# Supplementary Note: Side-Chain Replacements in a Nanobody Directed at a Carrier Domain-Containing Protein

The target is a carrier domain-containing protein from an unclassified Candidatus Omnitrophota bacterium; the sequence shown may be one domain of it.

Target sequence: MEKKLKFIIANCCQIEPSVVGGDAGINATPNWDSFGHLQIMVCVEQEFGVVLDTKTIAQLTSYKDILKYLKTGKKKNGK

Starting nanobody (VHH), numbered sequentially along the chain shown: DVQLQASGGGSVQAGGSLRLSCVASQNINDSYPMGWYRQVPGSQRERVALIGGGRTAYAGSVEGRFTISRDNAKNSIYLQMNNLKPEDSAVYYCRASRLGSYWGQGTQVTVSS

Structure prediction before any mutation:
């Protein structure tokens, strides 16, 4: 999960995966502006099979927030 | 594999308009990420516009002048370029990205001052 997410961010921002640190995020990572953020979100939807609405996309502005969402904060489907 | 065919480039005077088209060889839906990029010789490809998942984004240098759109029935995206400037001169590429990236052949846009 972590490696795949870092690869998505690196590819979308045109940087090396090793440069994607824990503090990576919008306006903190090269090319992670509003354009790059949308590209990252669309790739996350495809790669992890999730659906992200506009509100969620606006909230998931960092590597840490995206990773947390994918591990624990996914859209609930009753258990 | 997705094959992409870009067209609509040409020469115009500054202030003019062009519309680029990109046709995909396979059915693509609203969720398939596609976009336009441009490249001046000696530089990396610059992001211009993105469409996917019902959302659009633009580079700041083209915002308000360029509009990306999609026609799923024709497996196509378009880039309407208005108020063109000499600095918009470049080879324009369309891109489709799913698990990998697919690029079309470029189409040259030349804007004379």
């Amino acid at each position: 999960m972590e490696k795949k997410l870092k690869f998505i961010i690196a590819n979308c921002c045109q940087i090396e995966p090793s440069v994607v640190g824990g503090d990576a995020g919008i306006n903190a990572t090269p090319n992670w502006d509003s354009f790059g953020h949308l590209q990252i979100m669309v790739c996350v939807e495809q790669e992890f099979g999730v659906v992200l609405d506009t509100k969620t996309i606006a909230q998931l502005t960092s590597y840490k927030d995206i990773l947390k969402y994918l591990k624990t904060g996914k859209k609930k489907n009753g258990k | 594999d997705v094959q992409l065919q870009a067209s609509g480039g040409g020469s115009v005077q500054a202030g003019g308009s062009l519309r680029l088209s990109c046709v995909a060889s396979q059915n693509i839906n609203d969720s398939y990420p596609m976009g336009w990029y441009r490249q001046v010789p000696g530089s990396q490809r610059e992001r211009v516009a993105l469409i996917g998942g019902g959302r659009t984004a633009y580079a700041g240098s083209v915002e308000g002048r360029f509009t990306i759109s999609r026609d799923n029935a024709k497996n196509s995206i378009y880039l309407q370029m208005n108020n063109l400037k000499p600095e918009d001169s470049a080879v324009y590429y369309c891109r489709a990205s799913r698990l990998g990236s697919y690029w079309g052949q470029g189409t040259q846009v030349t804007v004379s001052s």

Structures and outcomes alike are computed: no affinity has been measured here, and every statement about binding is a prediction.

## 1. Trial 1: Pro33→His

Introducing Pro33→His into the binder is predicted to decrease its affinity for the target. The starting design is the first running best, and it remains so. Residue 33 lies in CDR1. Neither the proline nor the histidine has a reliably modelled position at the interface, so the contacts cannot explain the result. The replacement trades a compact, rigid ring for a larger polar one, and the added size and polarity may be unwelcome here.

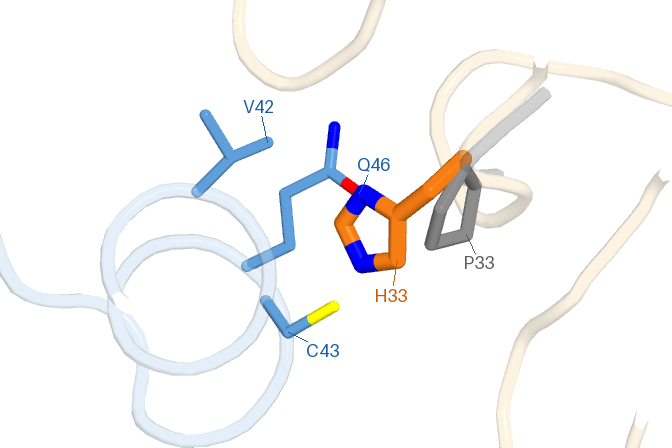
Binder replacement Pro33→His, with the old side chain in gray, the new one in orange and target residues Val42, Cys43 and Gln46 in blue; the old binder is laid onto the new pose. Each close-up shows one of several predicted models, with close polar atoms joined by dashes; the description keeps to bonds found in a majority of the models.

## 2. Trial 2: Arg55→Gln

Computed Arg55→Gln vs. the running best; predicted outcome negative for binding. The starting design is retained. Arg55 belongs to CDR2, and its partners on the target are not dependably placed before or after the change. Glutamine is still polar but carries no charge. The likeliest reason, as an inference, is the loss of a positive charge facing a target that has several acidic residues.

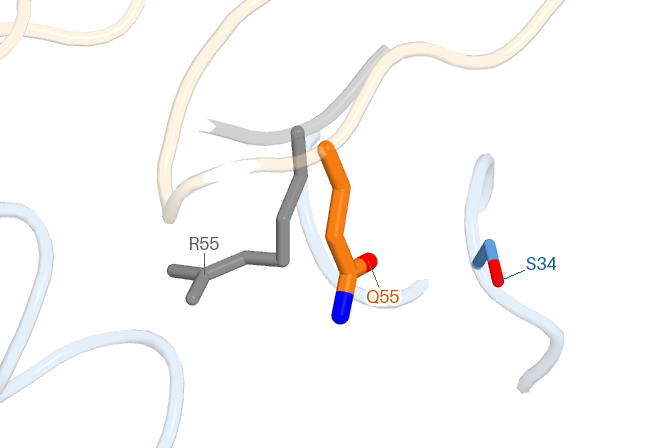
Binder replacement Arg55→Gln near target residue Ser34, with the old binder laid onto the new pose.

## 3. Trial 3: Pro33→Gln

In our computational screen, Pro33→Gln is predicted to weaken binding. The running best is still the starting design. This is the same CDR1 position as in Trial 1, now given a flexible, uncharged polar chain instead of an aromatic one. The model settles on no trustworthy contacts for either residue. Two larger polar side chains have now ranked below proline at this position, which suggests that size, polarity or both are poorly tolerated.

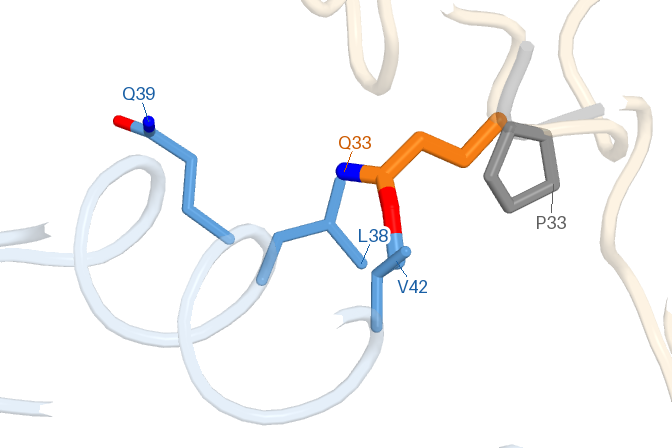
Binder replacement Pro33→Gln near target residues Leu38, Gln39 and Val42, with the old binder laid onto the new pose.

## 4. Trial 4: Pro33→His and Ala57→Ile

Introducing Pro33→His together with Ala57→Ile into the binder is predicted to decrease its affinity for the target. Neither replacement is carried forward. Histidine returns at CDR1 position 33, while in CDR2 the small Ala57 becomes a bulkier, still nonpolar isoleucine. The interface is too uncertain to assign contacts to either residue. Pro33→His also ranks worse alone, so it may account for this result; what isoleucine does at position 57 is left open.

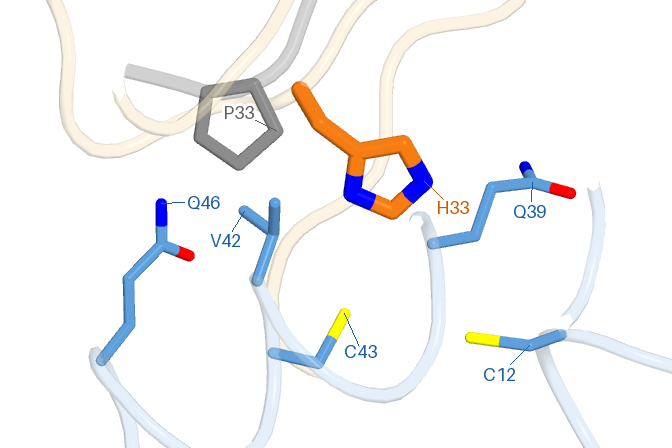
Binder replacement Pro33→His near target residues Cys12, Gln39, Val42, Cys43 and Gln46.

## 5. Trial 5: Ser31→Arg, Arg55→Tyr and Ser97→Asn

Computed Ser31→Arg, Arg55→Tyr and Ser97→Asn vs. the running best; predicted outcome negative for binding. The starting design stays in place. The three changes fall in CDR1, CDR2 and CDR3 respectively: one adds a positive charge, one removes a positive charge in favor of an aromatic ring, and one enlarges a small polar residue. None has a dependable contact before or after. Losing the charge of Arg55 is a plausible contributor, in line with Trial 2, but the three effects cannot be separated.

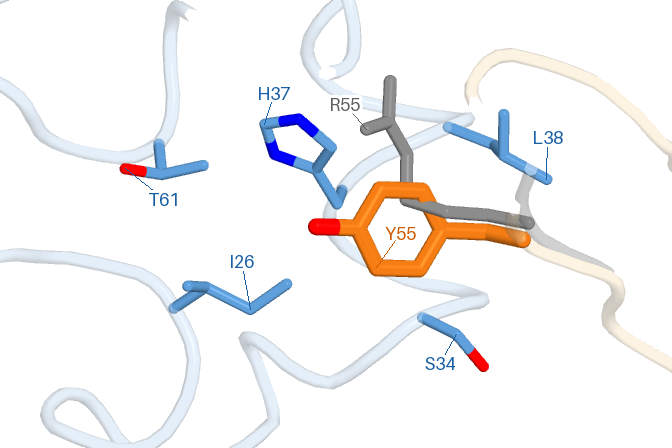
Binder replacement Arg55→Tyr near target residues Ile26, Ser34, His37, Leu38 and Thr61, with the old binder laid onto the new pose.

## 6. Trial 6: Ala59→Trp

In our computational screen, Ala59→Trp is predicted to weaken binding. The running best does not change. Position 59 is in CDR2, where one of the smallest side chains gives way to the largest. No well-defined partner on the target is available for either, so the explanation stays tentative: a bulky aromatic group may simply lack room at this point.

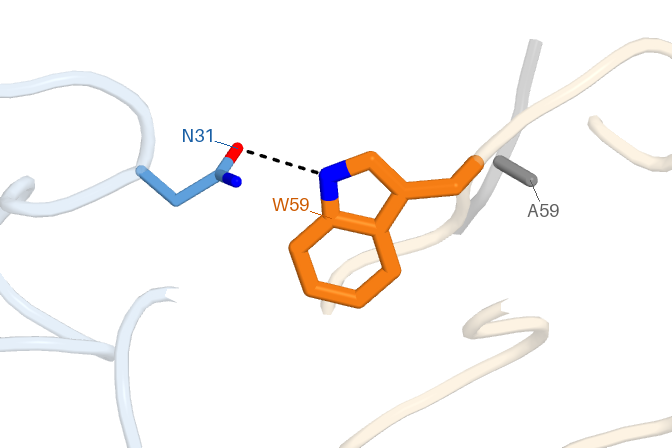
Binder replacement Ala59→Trp near target residue Asn31, with the old binder laid onto the new pose.

## 7. Trial 7: Ser31→Thr, Pro33→Leu and Tyr58→Ile

Introducing Ser31→Thr, Pro33→Leu and Tyr58→Ile into the binder is predicted to decrease its affinity for the target. The starting design remains the running best. In CDR1, Ser31 gains a methyl group and Pro33 becomes a larger, flexible nonpolar residue; in CDR2, Tyr58 loses its aromatic ring and hydroxyl. The modelled contacts are too unsettled to show which change matters. One possibility is that Tyr58 contributes aromatic or polar character that isoleucine cannot replace.

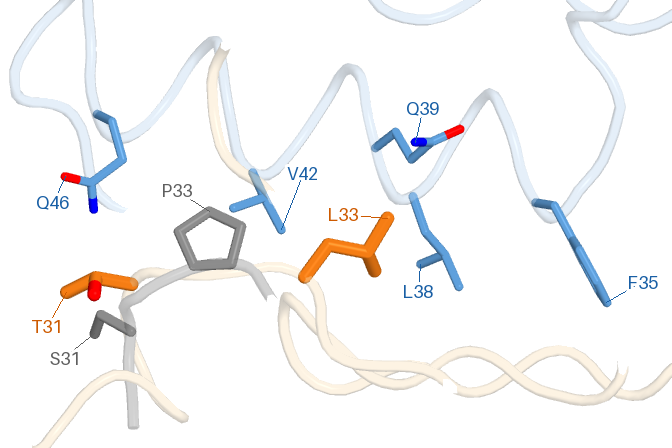
Binder replacements Pro33→Leu and Ser31→Thr near target residues Phe35, Leu38, Gln39, Val42 and Gln46.

## 8. Trial 8: Gly52→Arg and Arg95→Ile

Computed Gly52→Arg and Arg95→Ile vs. the running best; predicted outcome negative for binding. Both are set aside. Gly52, in CDR2, goes from no side chain to a long, charged one, while Arg95, in CDR3, loses its charge and its capacity for hydrogen bonding. Neither residue can be assigned a firm contact in either design. The net charge is unchanged, so the placement of the charge may matter more than its total, though the pair does not show which change is responsible.

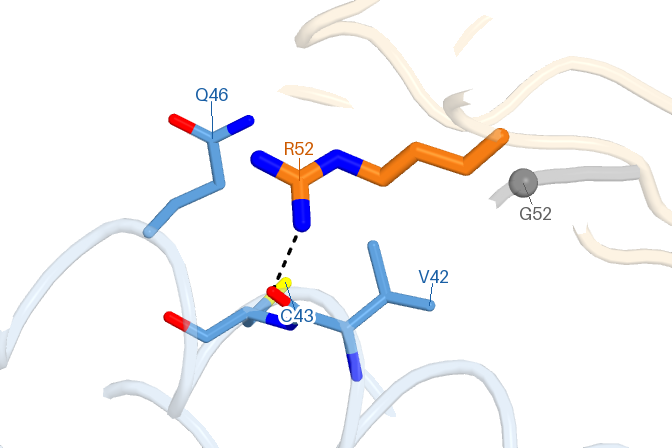
Binder replacement Gly52→Arg near target residues Val42, Cys43 and Gln46.

## 9. Trial 9: Pro33→Leu and Arg55→Met

In our computational screen, Pro33→Leu with Arg55→Met is predicted to weaken binding. The starting design is kept. Leucine appears again at CDR1 position 33, and CDR2 position 55 receives a long, flexible but uncharged side chain. Contacts remain unresolved for both. Methionine offers length without charge, so the result fits the inference that the charge of Arg55 is useful, although leucine at 33 may share the blame.

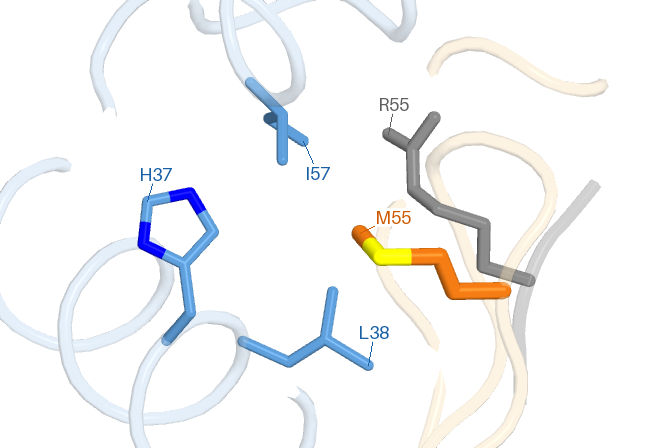
Binder replacement Arg55→Met near target residues His37, Leu38 and Ile57, with the old binder laid onto the new pose.

## 10. Trial 10: Ser31→Tyr, Pro33→His and Thr56→Val

Introducing Ser31→Tyr, Pro33→His and Thr56→Val into the binder is predicted to decrease its affinity for the target. The running best stands. CDR1 gains two rings, at positions 31 and 33, and in CDR2 Thr56 exchanges its hydroxyl for a methyl group. No contact can be read with confidence for old or new residues. Crowding in CDR1 is a reasonable inference, since Pro33→His also ranks worse alone, but the other two changes are not isolated.

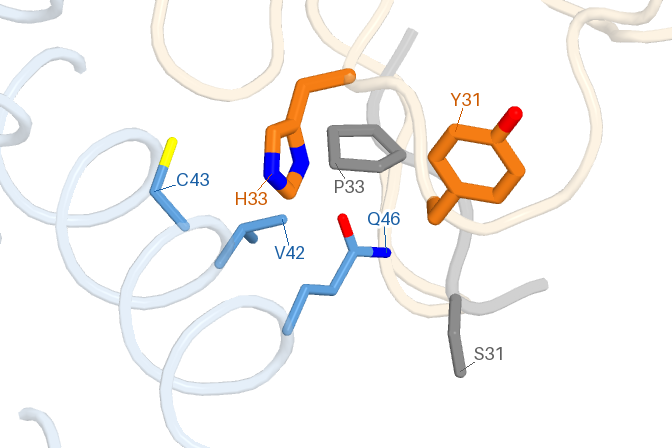
Binder replacements Pro33→His and Ser31→Tyr near target residues Val42, Cys43 and Gln46.

## 11. Trial 11: Tyr32→His and Pro33→Ala

Computed Tyr32→His and Pro33→Ala vs. the running best; predicted outcome positive for binding. Both replacements are carried forward, and this design becomes the running best. The two CDR1 residues previously had no dependable position. Now His32 lightly touches the target's Val42 and Gln46, and Ala33 rests against Val42. A small nonpolar side chain plausibly suits Val42 better than the larger ones tried at position 33, but the two changes arrive together and the credit cannot be divided.

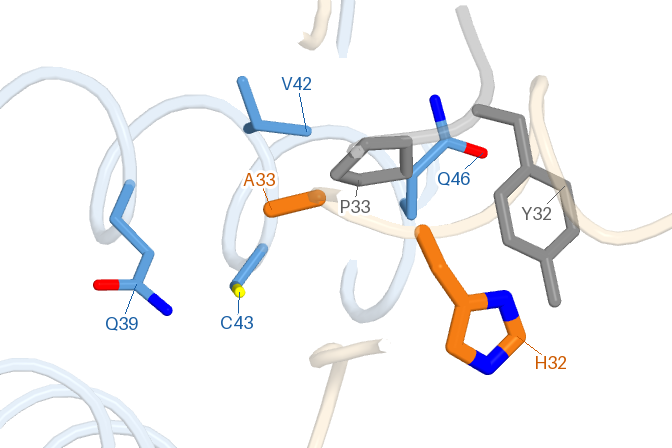
Binder replacements Pro33→Ala and Tyr32→His near target residues Gln39, Val42, Cys43 and Gln46.

## 12. Trial 12: Ala57→Phe, Arg98→Gln and Ser101→Thr

In our computational screen, Ala57→Phe, Arg98→Gln and Ser101→Thr are together predicted to weaken binding by a large margin. The Trial 11 design is retained. In it, Ala57 of CDR2 sits against the target's Phe35. In CDR3, Arg98 forms a salt bridge with Glu47, hydrogen-bonds to the backbone of Gln46 and lies against both residues, while Ser101 hydrogen-bonds to Asn11. None of these contacts is reliably reproduced in the variant. Glutamine cannot supply the charge that pairs with Glu47, a likely but unisolated cause.

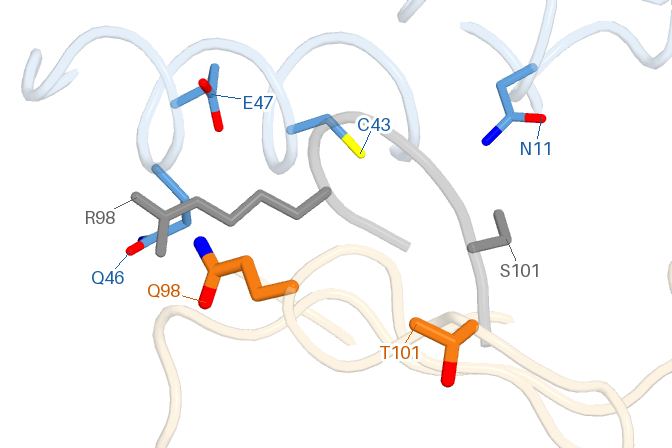
Binder replacements Arg98→Gln and Ser101→Thr near target residues Asn11, Cys43, Gln46 and Glu47, with the variant laid onto the earlier design's pose.

## 13. Trial 13: Ala33→Pro, Gly53→Ser and Ser97→Gly

Introducing Ala33→Pro, Gly53→Ser and Ser97→Gly into the binder is predicted to decrease its affinity for the target greatly. The Trial 11 design remains the running best. There, Ala33 in CDR1 lies against the target's Val42, Gly53 in CDR2 makes slight contact with Val42 and Glu45, and Ser97 in CDR3 hydrogen-bonds to Gln39. The variant offers no dependable replacement for these. Glycine has no side chain with which to restore the bond to Gln39, which may be part of the loss; the shares of the other two changes are unknown.

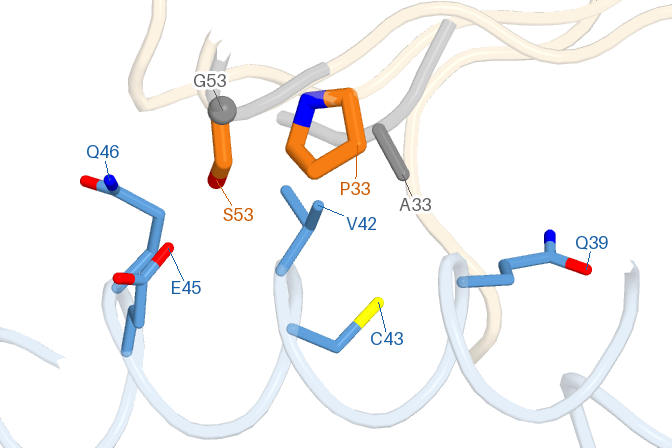
Binder replacements Ala33→Pro and Gly53→Ser near target residues Gln39, Val42, Cys43, Glu45 and Gln46, with the variant laid onto the earlier design's pose.

## 14. Trial 14: Ser31→Asn and Ser97→Asn

Computed Ser31→Asn and Ser97→Asn vs. the running best; predicted outcome strongly negative for binding. Neither is kept. Ser31, in CDR1, only grazes the target's Gln46, whereas Ser97, in CDR3, hydrogen-bonds to Gln39. After the change, neither contact is placed with confidence. Asparagine is larger than serine but also able to hydrogen-bond, so chemistry alone does not explain so large a drop, and the pair leaves its source unresolved.

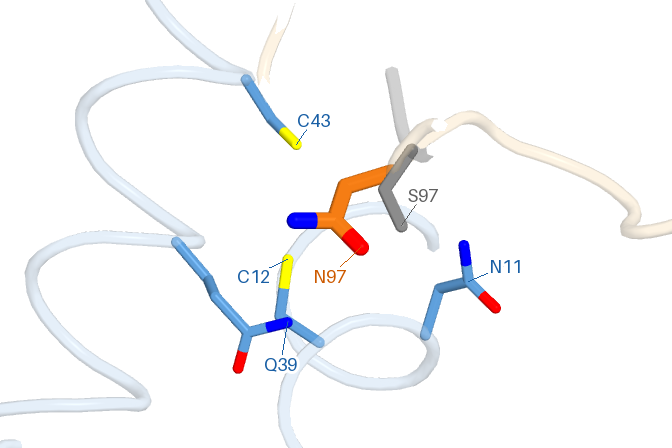
Binder replacement Ser97→Asn near target residues Asn11, Cys12, Gln39 and Cys43.

## 15. Trial 15: Ser31→Tyr, Leu99→Trp and Ser101→His

In our computational screen, Ser31→Tyr, Leu99→Trp and Ser101→His are together predicted to weaken binding by a wide margin. The Trial 11 design stays. Its Leu99, in CDR3, nestles among the target's Lys4, Phe7, Ile8 and Glu47; Ser101 hydrogen-bonds to Asn11, and Ser31 in CDR1 has slight contact with Gln46. The variant holds none of these securely. Tryptophan may be too large for the space leucine occupies, although all three replacements add bulk.

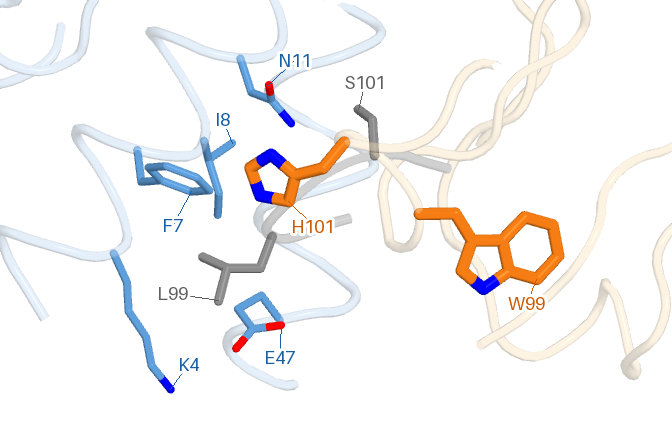
Binder replacements Leu99→Trp and Ser101→His near target residues Lys4, Phe7, Ile8, Asn11 and Glu47, with the variant laid onto the earlier design's pose.

## 16. Trial 16: Leu50→Ile, Thr56→Arg and Leu99→Phe

Introducing Leu50→Ile, Thr56→Arg and Leu99→Phe into the binder is predicted to decrease its affinity for the target by a large amount. The running best is again unchanged. In CDR2, Leu50 contacts the target's Phe35, Leu38 and Gln39, and Thr56 lightly meets Leu38; in CDR3, Leu99 covers Lys4, Phe7, Ile8 and Glu47. These contacts are no longer dependable in the variant. As with tryptophan, the larger aromatic ring at position 99 may fit poorly, but no single replacement can be held responsible.

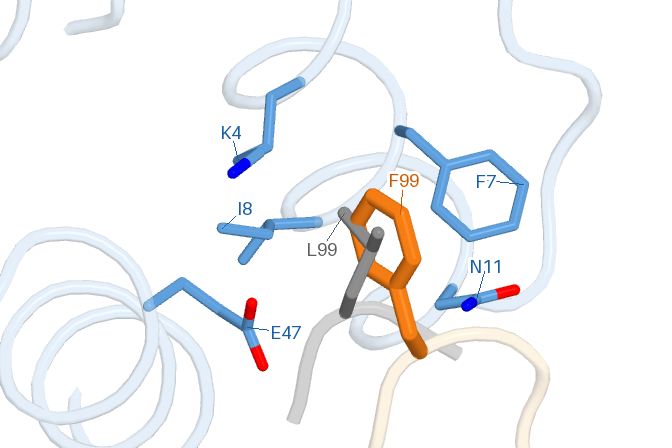
Binder replacement Leu99→Phe near target residues Lys4, Phe7, Ile8, Asn11 and Glu47.

## 17. Trial 17: Gly53→Asn, Ser97→Asn and Gly100→Tyr

Computed Gly53→Asn, Ser97→Asn and Gly100→Tyr vs. the running best; predicted outcome positive for binding. All three are carried forward into a new running best. In CDR2, Gly53 had only slight contact with the target's Val42 and Glu45; Asn53 lies against Val42 and hydrogen-bonds to Glu45 and Gln46. In CDR3, Asn97 keeps the hydrogen bond to Gln39 that Ser97 made. Tyr100 has no lasting contact, and the backbone hydrogen bond from Gly100 to Asn11 is gone.

Around Asn11, the backbone of Leu99 gains a hydrogen bond while Arg95 and Ser101 lose theirs. The new polar side chain at position 53 is the clearest gain and a plausible reason for the improvement, though not an isolated one.

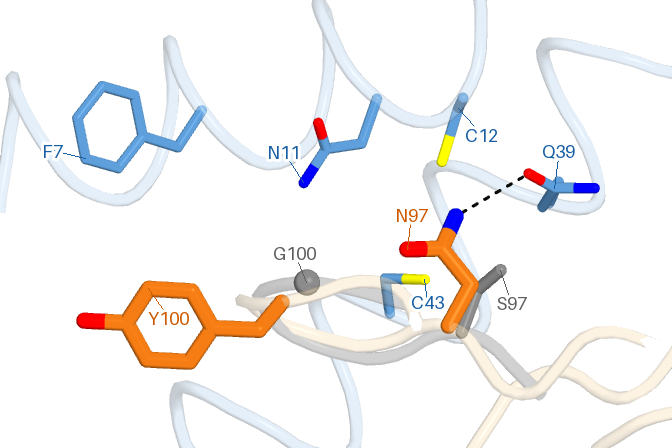
Binder replacements Ser97→Asn and Gly100→Tyr near target residues Phe7, Asn11, Cys12, Gln39 and Cys43.

## 18. Trial 18: Asn29→Ile

In our computational screen, Asn29→Ile is predicted to strengthen binding. The replacement is carried forward, and the design becomes the running best. Residue 29 is in CDR1, and neither asparagine nor isoleucine keeps a steady contact with the target. Direct contacts therefore do not explain the gain. An indirect effect on the loop, from exchanging a polar side chain for a nonpolar one, is possible but not shown.

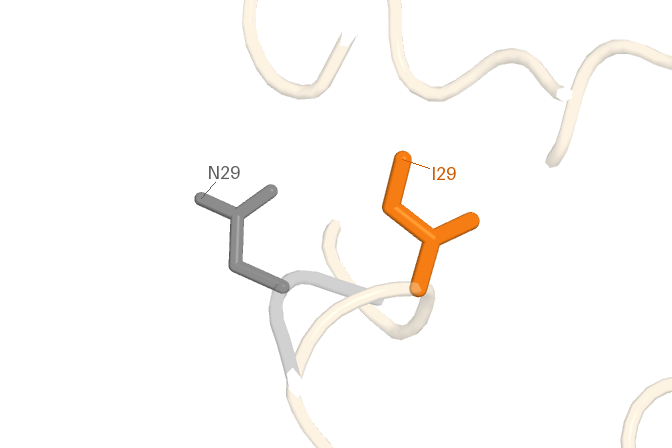
Binder replacement Asn29→Ile, with the old binder laid onto the new pose and no target residue close enough to be drawn.

## The overall best design

The Trial 18 design is the overall best and is predicted to bind far better than the starting design. Its modelled interface carries moderate confidence.

Final nanobody sequence: DVQLQASGGGSVQAGGSLRLSCVASQNIIDSHAMGWYRQVPGSQRERVALIGNGRTAYAGSVEGRFTISRDNAKNSIYLQMNNLKPEDSAVYYCRANRLYSYWGQGTQVTVSS

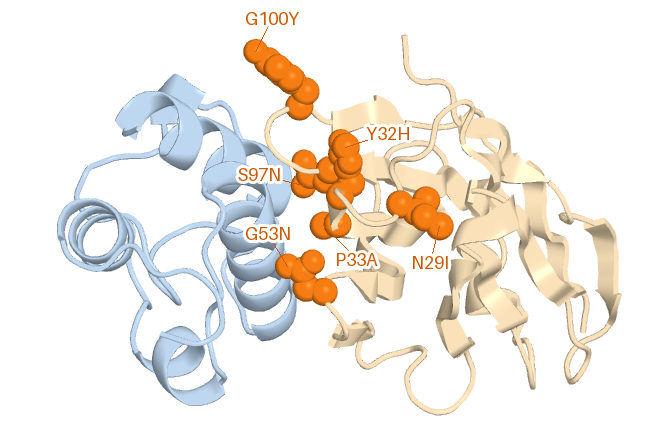
The whole final complex, with the target in pale blue, the binder in pale orange and the side chains that differ from the start shown as orange spheres.

## What this target wants from a binder

The predictions favor positive charge opposite the target's acidic residues. In the final model, Arg55 pairs with Glu45, Arg98 with Glu47, and the framework residue Arg47 with Asp33. Every uncharged replacement tried at 55 ranks worse, including glutamine alone. The one tried at 98 also fails, but in company, and Arg47 is never varied.

They also favor fitted nonpolar side chains. Leu99 lies against Lys4, Phe7 and Glu47, and Leu50 against Phe35, Leu38 and Gln39. Larger aromatics at 99 and isoleucine at 50 are best avoided, though each was tried only alongside other changes. Small residues look preferable at 33, where alanine meets Val42, and at 57, where alanine meets Phe35. Tryptophan at 59 is disfavored on its own.

Polar side chains suit the positions facing Gln39, Glu45 and Gln46. Asn53 reaches the last two, while Asn97 and the framework's Tyr37 bond to Gln39. Asparagine at 97 appears in both worse and better combinations, so its value seems to depend on its neighbors; glycine there gives up the side chain altogether. Arg95 bonds to the backbone of Asn11, and its only replacement, isoleucine, ranks worse alongside a second change.

Finally, isoleucine at 29 is favored without any contact to explain it, a reminder that a useful position need not touch the target.